User: The target is a NERD domain-containing protein from Verrucomicrobiota.

Target sequence: MVIESIRQFNHAVPFVPYEIHMASGEHYDVPHPDFISISPRGSFVVVIDAKERPHHLNALLIERATLLNGQKRRRLRKRP

Starting antibody Fv, numbered sequentially along each chain: VH: QVQLQESGPGLVKPSETLSLTCTVSGFSIIDGAWHWVRQAPGKGLEWLGVIIYKLGARYNTPFTSRLTISVDTSKNQFSLKLSSVTAADTAVYYCARSEQRAFQHWGQGTLVTVSS VL: EIVLTQSPDFQSVTPKEKVTITCRASQSVEFILHWYQQKPDQSPKLLIKHASELASGIPSRFSGSGSGTDFTLTINSLEAEDAATYYCQQGLELPLTFGQGTKLEIK

Predicted starting complex, target first:
């Protein structure tokens, strides 16, 4: 279910940046669709961070995705 | 339909700057990831760089000192400037749009010859 | 930088036969491996996205498989219009890189 929302966010025109929240409490920012790839069966997701490092995320452990509509990106960068 | 079209001089003298523009229709330049890819005659494809509006440009390592990619939002265009060209820069230059780092849309390509 | 090595470099094939082209990556690219077709004097065309996902408008005789370092493009019943050069491309890390290409010709 969350994966389908992420697919919809990736195709939005205009694109709105969003944040992926893991069940572990970690967050991953998606500032543009080129920073995220969803596996063909939707079982996992690769997110590329600002330092060009890939993060392999188990799709079952994605808790939610939140549009960053109207939020300042500076506050989101301070999260661990 | 997203369409990309390269334009610019087909002949550039050695040591000068190669300058190309890609005009985009059917999609806003501020929403895409925009690439330059080239292909020397009879050779394979070489990625040059990408620009995403407000996120900046990234360049293939050999080109970091000579290549600038920029966006003109008012004309819905992005451009390439490659300085200090040599015969090795003779190629067909493509602009392209990616989705999830796959090149979904390509321009038709433009041949640029560097006269030696 | 991730180097992609295709095999074979060239293949002369008979129509209606099955054709297999491989792409090996110097390090894992996960599933983020794409295939393109390029006909003479044309721009590349996306065939397969993310190893196995058929791009819009591409005939079902094309398929892709693999993950990690080893990938395969298959044409199940070759048609004359499939004569072209085929490239793999990885999208996992910058710089984005392409295989050296595989040229298919019709006998």
């Amino acid at each position: 279910m969350v994966i389908e929302s992420i697919r919809q966010f990736n195709h939005a025109v205009p694109f709105v940046p969003y944040e992926i929240h893991m069940a572990s409490g970690e967050h991953y920012d998606v500032p543009h669709p080129d920073f995220i790839s969803i596996s063909p069966r939707g079982s996992f997701v690769v997110v590329i961070d600002a330092k060009e490092r890939p993060h392999h995320l188990n799709a079952l452990l994605i808790e939610r995705a939140t549009l960053l509509n109207g939020q300042k990106r500076r506050r989101l960068r301070k999260r661990p | 339909q997203v369409q990309l079209q390269e334009s610019g001089p087909g002949l550039v003298k050695p040591s000068e700057t190669l300058s190309l523009t890609c005009t985009v229709s059917g999609f806003s330049i501020i929403d895409g990831a925009w690439h330059w890819v080239r292909q020397a005659p009879g050779k394979g494809l070489e990625w040059l760089g990408v620009i995403i509006y407000k996120l900046g440009a990234r360049y293939n390592t050999p080109f970091t000192s000579r290549l600038t990619i920029s966006v003109d939002t008012s004309k819905n265009q992005f451009s390439l400037k490659l300085s200090s060209v040599t015969a090795a820069d003779t190629a067909v230059y493509y602009c392209a749009r990616s989705e999830q780092r796959a090149f979904q849309h390509w321009g038709q390509g433009t041949l640029v010859t560097v006269s030696s | 930088e991730i180097v992609l090595t295709q095999s074979p470099d060239f293949q002369s094939v008979t129509p209606k036969e099955k054709v297999t082209i491989t792409c090996r990556a110097s390090q894992s690219v996960e599933f983020i491996l794409h295939w393109y077709q390029q006909k003479p004097d044309q721009s590349p065309k996306l065939l397969i996205k993310h190893a196995s996902e058929l791009a819009s408008g591409i005939p079902s005789r094309f398929s892709g498989s693999g993950s990690g370092t080893d990938f395969t493009l298959t044409i199940n019943s070759l048609e004359a219009e499939d004569a072209a050069t085929y490239y793999c491309q990885q999208g996992l890390e910058l710089p984005l890189t392409f295989g050296q290409g595989t040229k298919l010709e019709i006998k």

Expert: All structures and outcomes here are model predictions, and none has been checked by experiment.

User: I'm thinking about heavy-chain L to T at position 55 and light-chain L to F at position 94. The first leucine, in CDR-H2, rests on target P31 and F35; the second, in CDR-L3, meets target E52. Worth it?

Expert: Probably not; binding is predicted to fall. Light-chain F94 still meets target E52, but heavy-chain T55 reaches only target F35. The shorter, polar threonine may cover that hydrophobic patch less well. The starting design remains the running best.

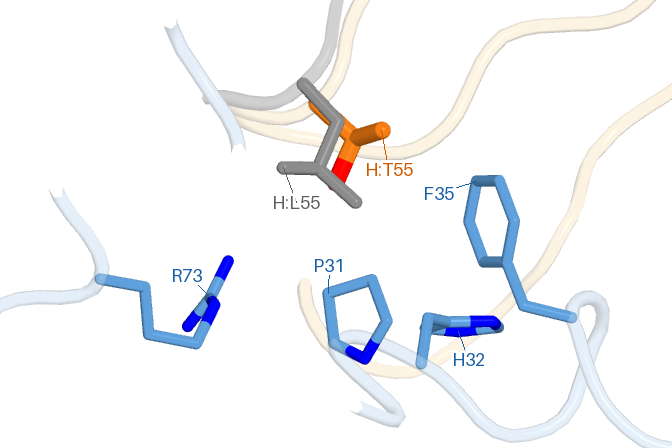
Heavy-chain L to T at position 55 near target P31 and F35, with the old side chain gray, the new one orange and target residues blue. The close-ups each come from a single predicted structure, whose polar contacts are dashed; only those that persist from model to model count as bonds in the text.

User: What happens with light-chain F to S at position 31 and H to N at position 50? The CDR-L1 phenylalanine covers target S37 through P40, F44 and V46. The CDR-L2 histidine touches target S37 and P40 and hydrogen-bonds to the I38 backbone.

Expert: Predicted affinity falls sharply. The antibody cannot be placed reliably, so its new contacts are unknown. Two small polar groups probably cannot replace the surface those rings bury.

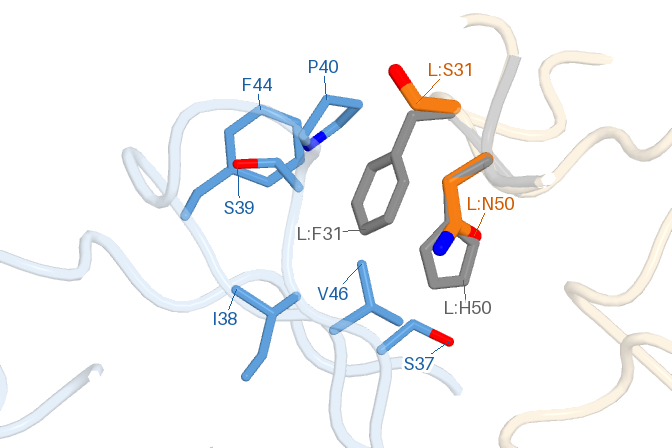
Light-chain F to S at position 31 and H to N at position 50, overlaid on the earlier pose beside target S37 through P40, F44 and V46.

User: How do light-chain I to N at position 32 and L to Y at position 94 look? The isoleucine contacts target S37 and V46, the leucine target E52.

Expert: Unremarkable, with predicted binding about the same, so neither is kept. The asparagine hydrogen-bonds to target S37 but leaves V46, and the tyrosine stays against target E52. The new bond may help offset contacts lost here and at light-chain H50 and L92.

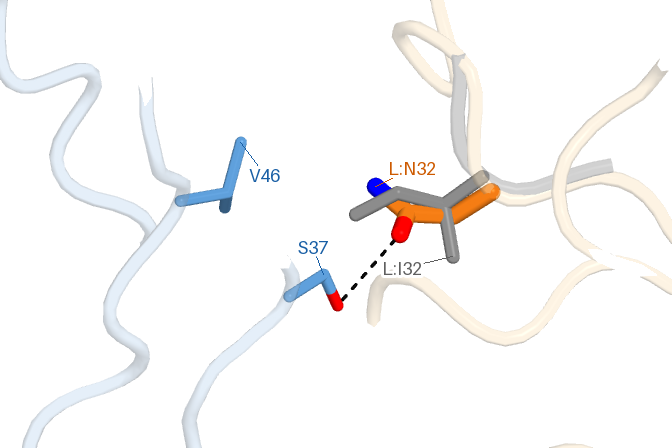
Light-chain I to N at position 32, with target S37 and V46.

User: Does affinity gain from heavy-chain D to Y at position 31 and R to G at position 101? The CDR-H1 aspartate contacts target P14 and H32. The CDR-H3 arginine touches target D34 and I48 and forms a salt bridge with E52.

Expert: No, computed affinity drops greatly, and no dependable pose emerges. Glycine removes a positive charge from an acidic patch and may loosen the loop, though the bulky tyrosine could also contribute.

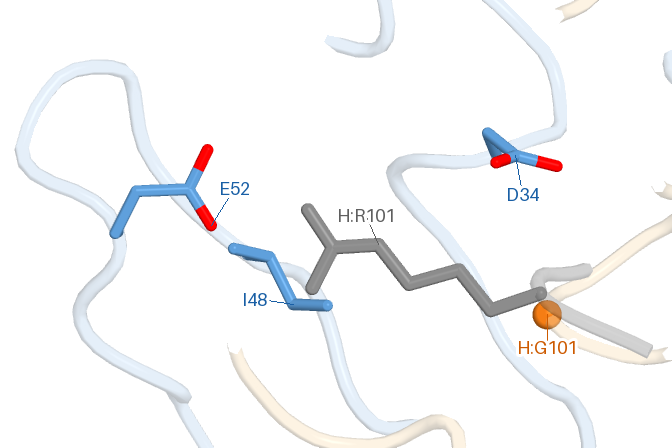
Heavy-chain R to G at position 101, overlaid on the earlier pose near target D34, I48 and E52.

User: Is the design tighter or looser with heavy-chain H to N at position 35 and L to F at position 55? The histidine grazes target D34, and the leucine lies against target P31 and F35.

Expert: Looser than the running best, by prediction. The asparagine makes no stable contact, the phenylalanine keeps only target P31, and light-chain H50 loses target I38 and P40. Changes that far away suggest a shift in how the antibody sits.

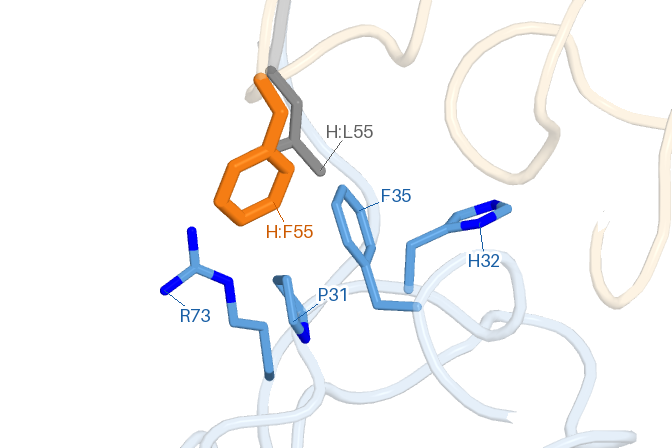
Heavy-chain L to F at position 55, with target P31, H32 and F35.

User: Are light-chain I to L at position 32 and E to Y at position 93 worth trying? The isoleucine touches target S37 and V46, while the CDR-L3 glutamate has no lasting contact.

Expert: Probably, yes. A gain in binding is predicted, and this becomes the running best. The leucine keeps both contacts, the tyrosine reaches target P54, and heavy-chain R101 gains a salt bridge with target D34. Aromatic rings pack well against proline, and removing a negative charge may suit this acidic surface, but neither replacement is tested alone.

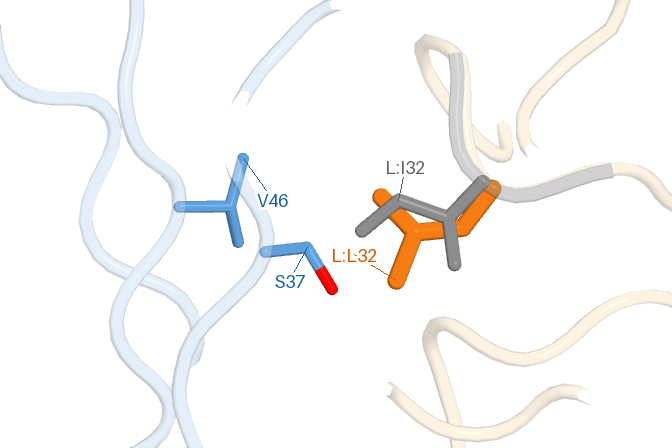
Light-chain I to L at position 32, beside target S37 and V46.

User: What happens with heavy-chain Q to L at position 100 and R to Q at position 101? Both old residues hydrogen-bond to target D34 through their backbones, and the arginine pairs with the charges of target D34 and E52.

Expert: Modelled affinity falls steeply, with no trustworthy bound arrangement. Neutral glutamine cannot make those salt bridges, which is a likely cause, although the leucine may share the blame.

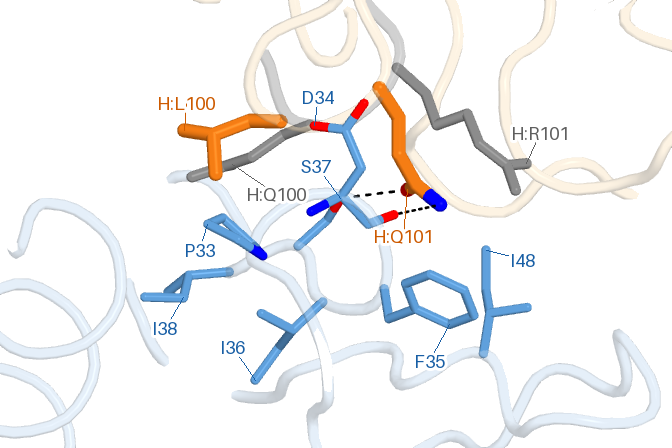
Heavy-chain Q to L at position 100 and R to Q at position 101, near target P33 through I38 and I48.

User: How do light-chain F to N at position 31 and S to M at position 52 look? The phenylalanine spans target S37 through P40 and V46; the serine just brushes target P40.

Expert: Poor; binding is expected to deteriorate. The asparagine touches only target F44, and the methionine merely skims target P40 and R41. Losing the ring's broad coverage probably outweighs anything methionine adds.

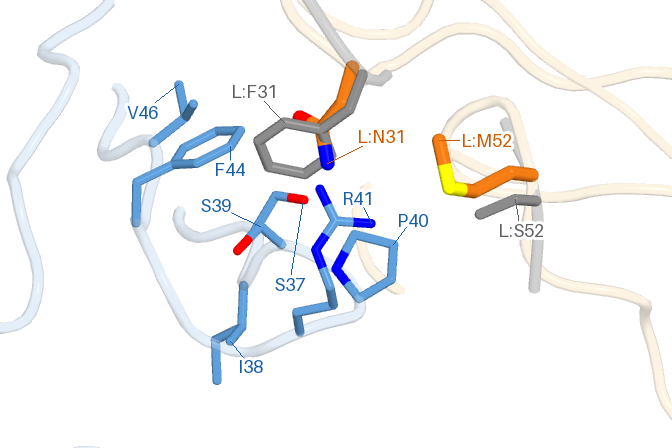
Light-chain F to N at position 31 and S to M at position 52, with target S37 through R41, F44 and V46.

User: Is there an affinity gain from heavy-chain L to V at position 55 and Q to F at position 100? The leucine contacts target P31 and F35, and the glutamine's backbone bonds to target D34.

Expert: No, predicted affinity is reduced. The phenylalanine keeps the backbone bond and reaches target N10, H11 and P33. However, the shorter valine loses target P31, and heavy-chain R101 loses its salt bridge to target D34. Those losses may outweigh the added packing.

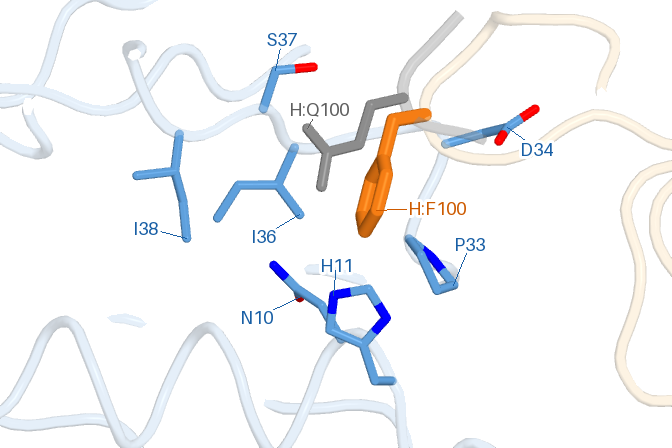
Heavy-chain Q to F at position 100, near target N10, H11, P33 and D34.

User: Tighter or looser with heavy-chain Q to E at position 100 and R to M at position 101? Both backbones currently bond to target D34, and the arginine bridges target D34 and E52.

Expert: Much looser in the prediction, and the pose is uncertain. Methionine offers length without charge, while glutamate puts an acid near target D34. Attraction plausibly turns into repulsion.

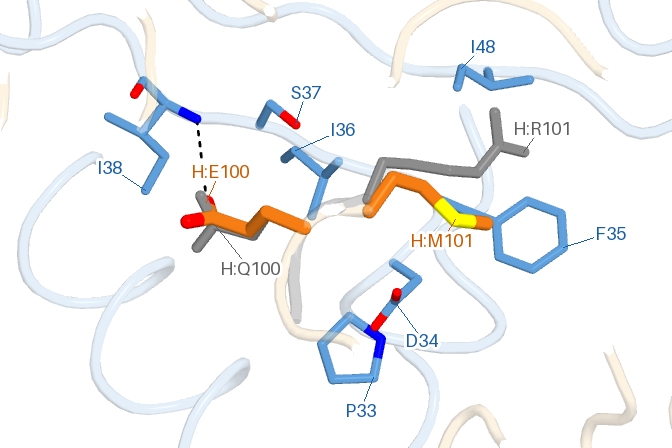
Heavy-chain Q to E at position 100 and R to M at position 101, beside target P33 through I38 and I48.

User: I'm considering heavy-chain E to Y at position 99 and Q to E at position 104, both in CDR-H3. The old glutamate hardly reaches target D34, and the glutamine has no consistent contact. Worth it?

Expert: Probably, yes. A large gain is predicted, and both replacements join the running best. Heavy-chain Y99 nestles against target N10, H11 and P33 and hydrogen-bonds to H11. It likely helps by filling that site while removing an acid near target D34. Heavy-chain E104 forms no regular contact, though an indirect contribution remains possible.

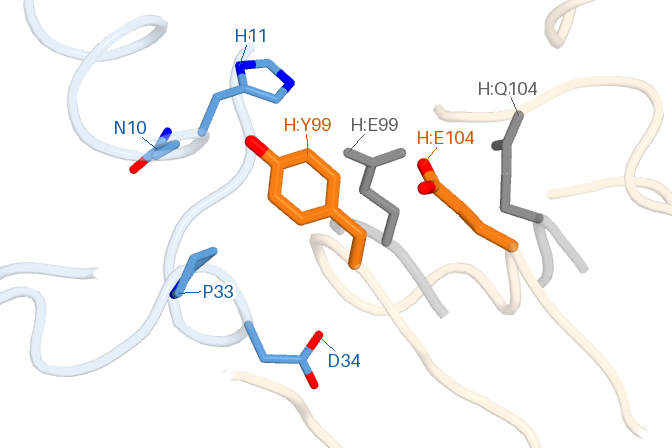
Heavy-chain E to Y at position 99 and Q to E at position 104, with target N10, H11, P33 and D34.

User: What happens with heavy-chain G to I at position 56 and light-chain G to L at position 91? The first glycine has no settled contact; the second grazes target I48.

Expert: Computed affinity falls. The isoleucine reaches target F35 and the leucine brushes target S37 and I48, but heavy-chain R101 loses its salt bridge to target D34. Bulk in place of glycine may crowd or reshape the loops.

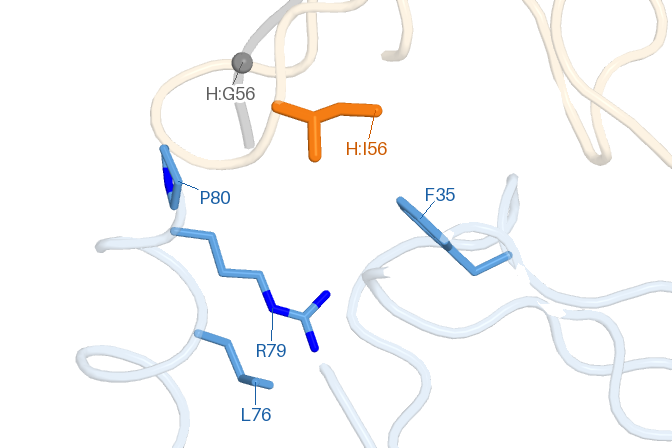
Heavy-chain G to I at position 56, near target F35, L76, R79 and P80.

User: How do heavy-chain Q to N at position 100 and light-chain H to E at position 50 look? The glutamine bonds to target D34 and the I36 backbone. The histidine touches and hydrogen-bonds to target S37.

Expert: Very poor; predicted binding deteriorates markedly. The bonds to target D34 and S37 survive, but the shorter asparagine misses I36, and neighbouring packing against target I48 and V46 is lost. Reduced reach and a charge in place of a ring may together unsettle the fit.

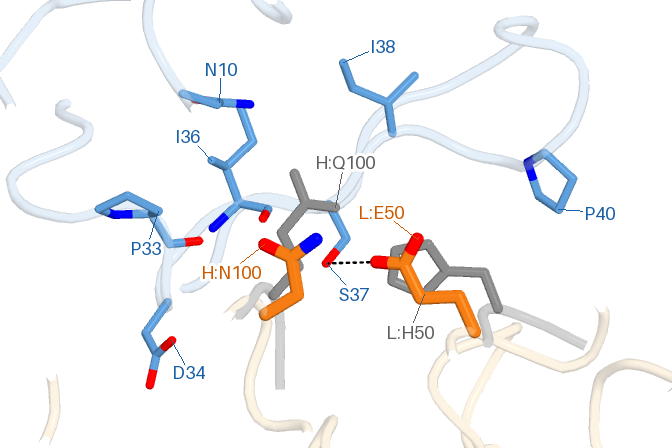
Heavy-chain Q to N at position 100 and light-chain H to E at position 50, with target D34, I36, S37 and P40.

User: Do heavy-chain I to L at position 52 and light-chain E to V at position 53 raise affinity? The isoleucine sits against target H32 and F35, the glutamate against target P40.

Expert: No, modelled affinity is essentially unchanged, and the running best stands. The valine keeps target P40 and the leucine keeps target H32. Packing on target F35 and a hydrogen bond to S37 disappear, so the contacts don't readily explain the tie.

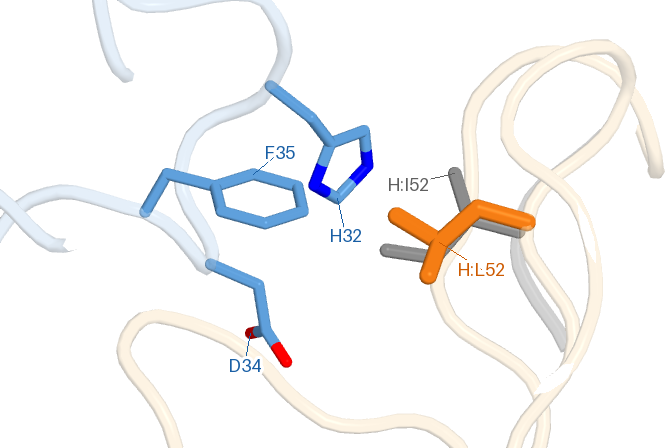
Heavy-chain I to L at position 52, beside target H32, D34 and F35.

User: Is the design tighter or looser with heavy-chain L to I at position 55 and Y to E at position 99? The leucine meets target P31 and F35, and the tyrosine engages target N10, H11 and P33.

Expert: Far looser, by prediction. The isoleucine preserves both contacts, whereas the glutamate only skims target H11 and D34. Heavy-chain E104 is still present, which points toward the tyrosine as the source of the earlier gain, although the isoleucine could carry its own cost.

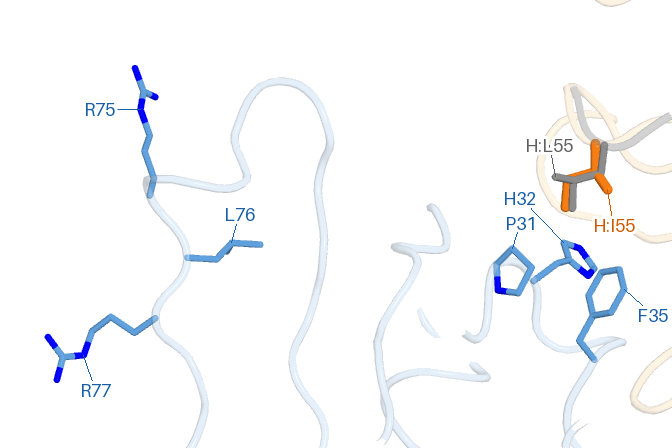
Heavy-chain L to I at position 55, near target P31, H32 and F35.

User: Are light-chain E to H at position 30 and L to R at position 96 worthwhile? The glutamate touches and hydrogen-bonds to target H56; the leucine has no persistent contact.

Expert: Probably, yes. Binding is predicted to improve, making this the running best. The histidine rests against target H56 without the hydrogen bond, and the arginine lightly touches target D34 and E52. Heavy-chain Q100 also gains a bond to the target I38 backbone. Extra positive charge near the acids may help, but the contacts alone don't settle the cause.

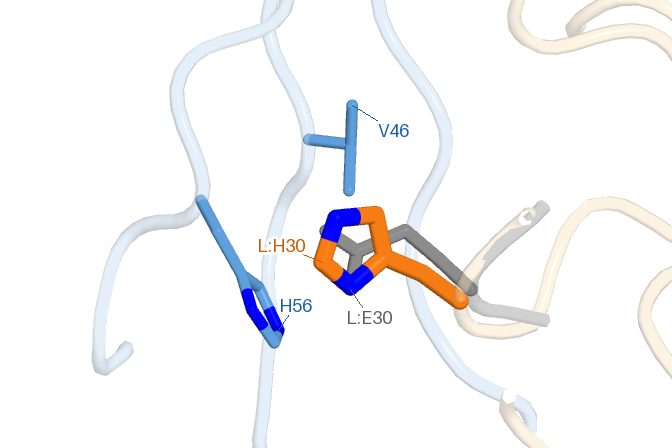
Light-chain E to H at position 30, with target V46 and H56.

User: What happens with heavy-chain Y to S at position 99 and light-chain H to Y at position 50? The tyrosine covers target N10, H11 and P33, bonding to the first two. The histidine contacts target P40 and bonds to S37 and the I38 backbone.

Expert: Predicted affinity drops heavily. The serine scarcely reaches target D34, the new tyrosine retains only target P40, and heavy-chain Q100 trades target I36 through I38 for N10. Losing both the aromatic packing and the bonds along that strand probably explains the drop.

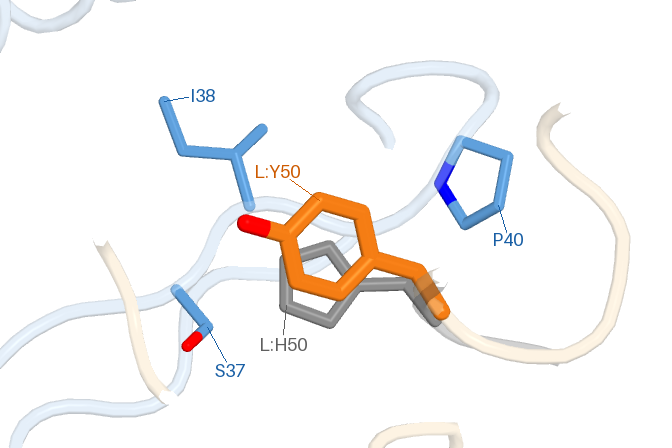
Light-chain H to Y at position 50, beside target S37, I38 and P40.

User: Which design is best overall, and what does this target want from a binder?

Expert: The best design carries heavy-chain Y99 and E104 with light-chain H30, L32, Y93 and R96. It is predicted to bind far better than the start, with a confidently modelled interface.

Its sequence: VH: QVQLQESGPGLVKPSETLSLTCTVSGFSIIDGAWHWVRQAPGKGLEWLGVIIYKLGARYNTPFTSRLTISVDTSKNQFSLKLSSVTAADTAVYYCARSYQRAFEHWGQGTLVTVSS VL: EIVLTQSPDFQSVTPKEKVTITCRASQSVHFLLHWYQQKPDQSPKLLIKHASELASGIPSRFSGSGSGTDFTLTINSLEAEDAATYYCQQGLYLPRTFGQGTKLEIK

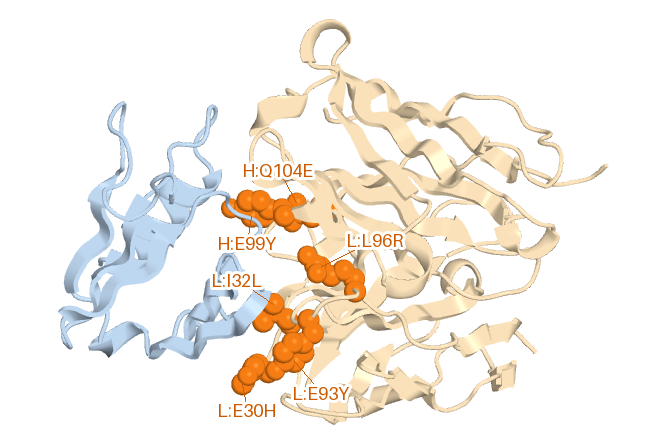
The whole final complex, with the target pale blue, the binder pale orange and side chains that differ from the start as orange spheres.

Replacements come in pairs throughout, so preferences at single positions are inferences. On the heavy chain, the predictions favor positively charged R101 against target D34 and E52, aromatic, hydrogen-bonding Y99 against target N10, H11 and P33, and Q100, whose long polar side chain reaches the target's I36 to I38 strand. Leucine suits heavy-chain position 55, beside target P31.

On the light chain, they favor the broad F31 ring across target S37 to S39, F44 and V46, with H50 bonding to target S37 and I38. The improved designs also place light-chain L32 against target V46, Y93 against target P54, H30 against target H56 and R96 near the target's acidic pair.

The predictions argue against removing heavy-chain R101's charge, putting acids at heavy-chain positions 99 or 100, exchanging the key rings for small polar groups, replacing light-chain H50, or enlarging heavy-chain G56 and light-chain G91 together. They favor added contacts that leave the salt bridges to target D34 and E52 intact.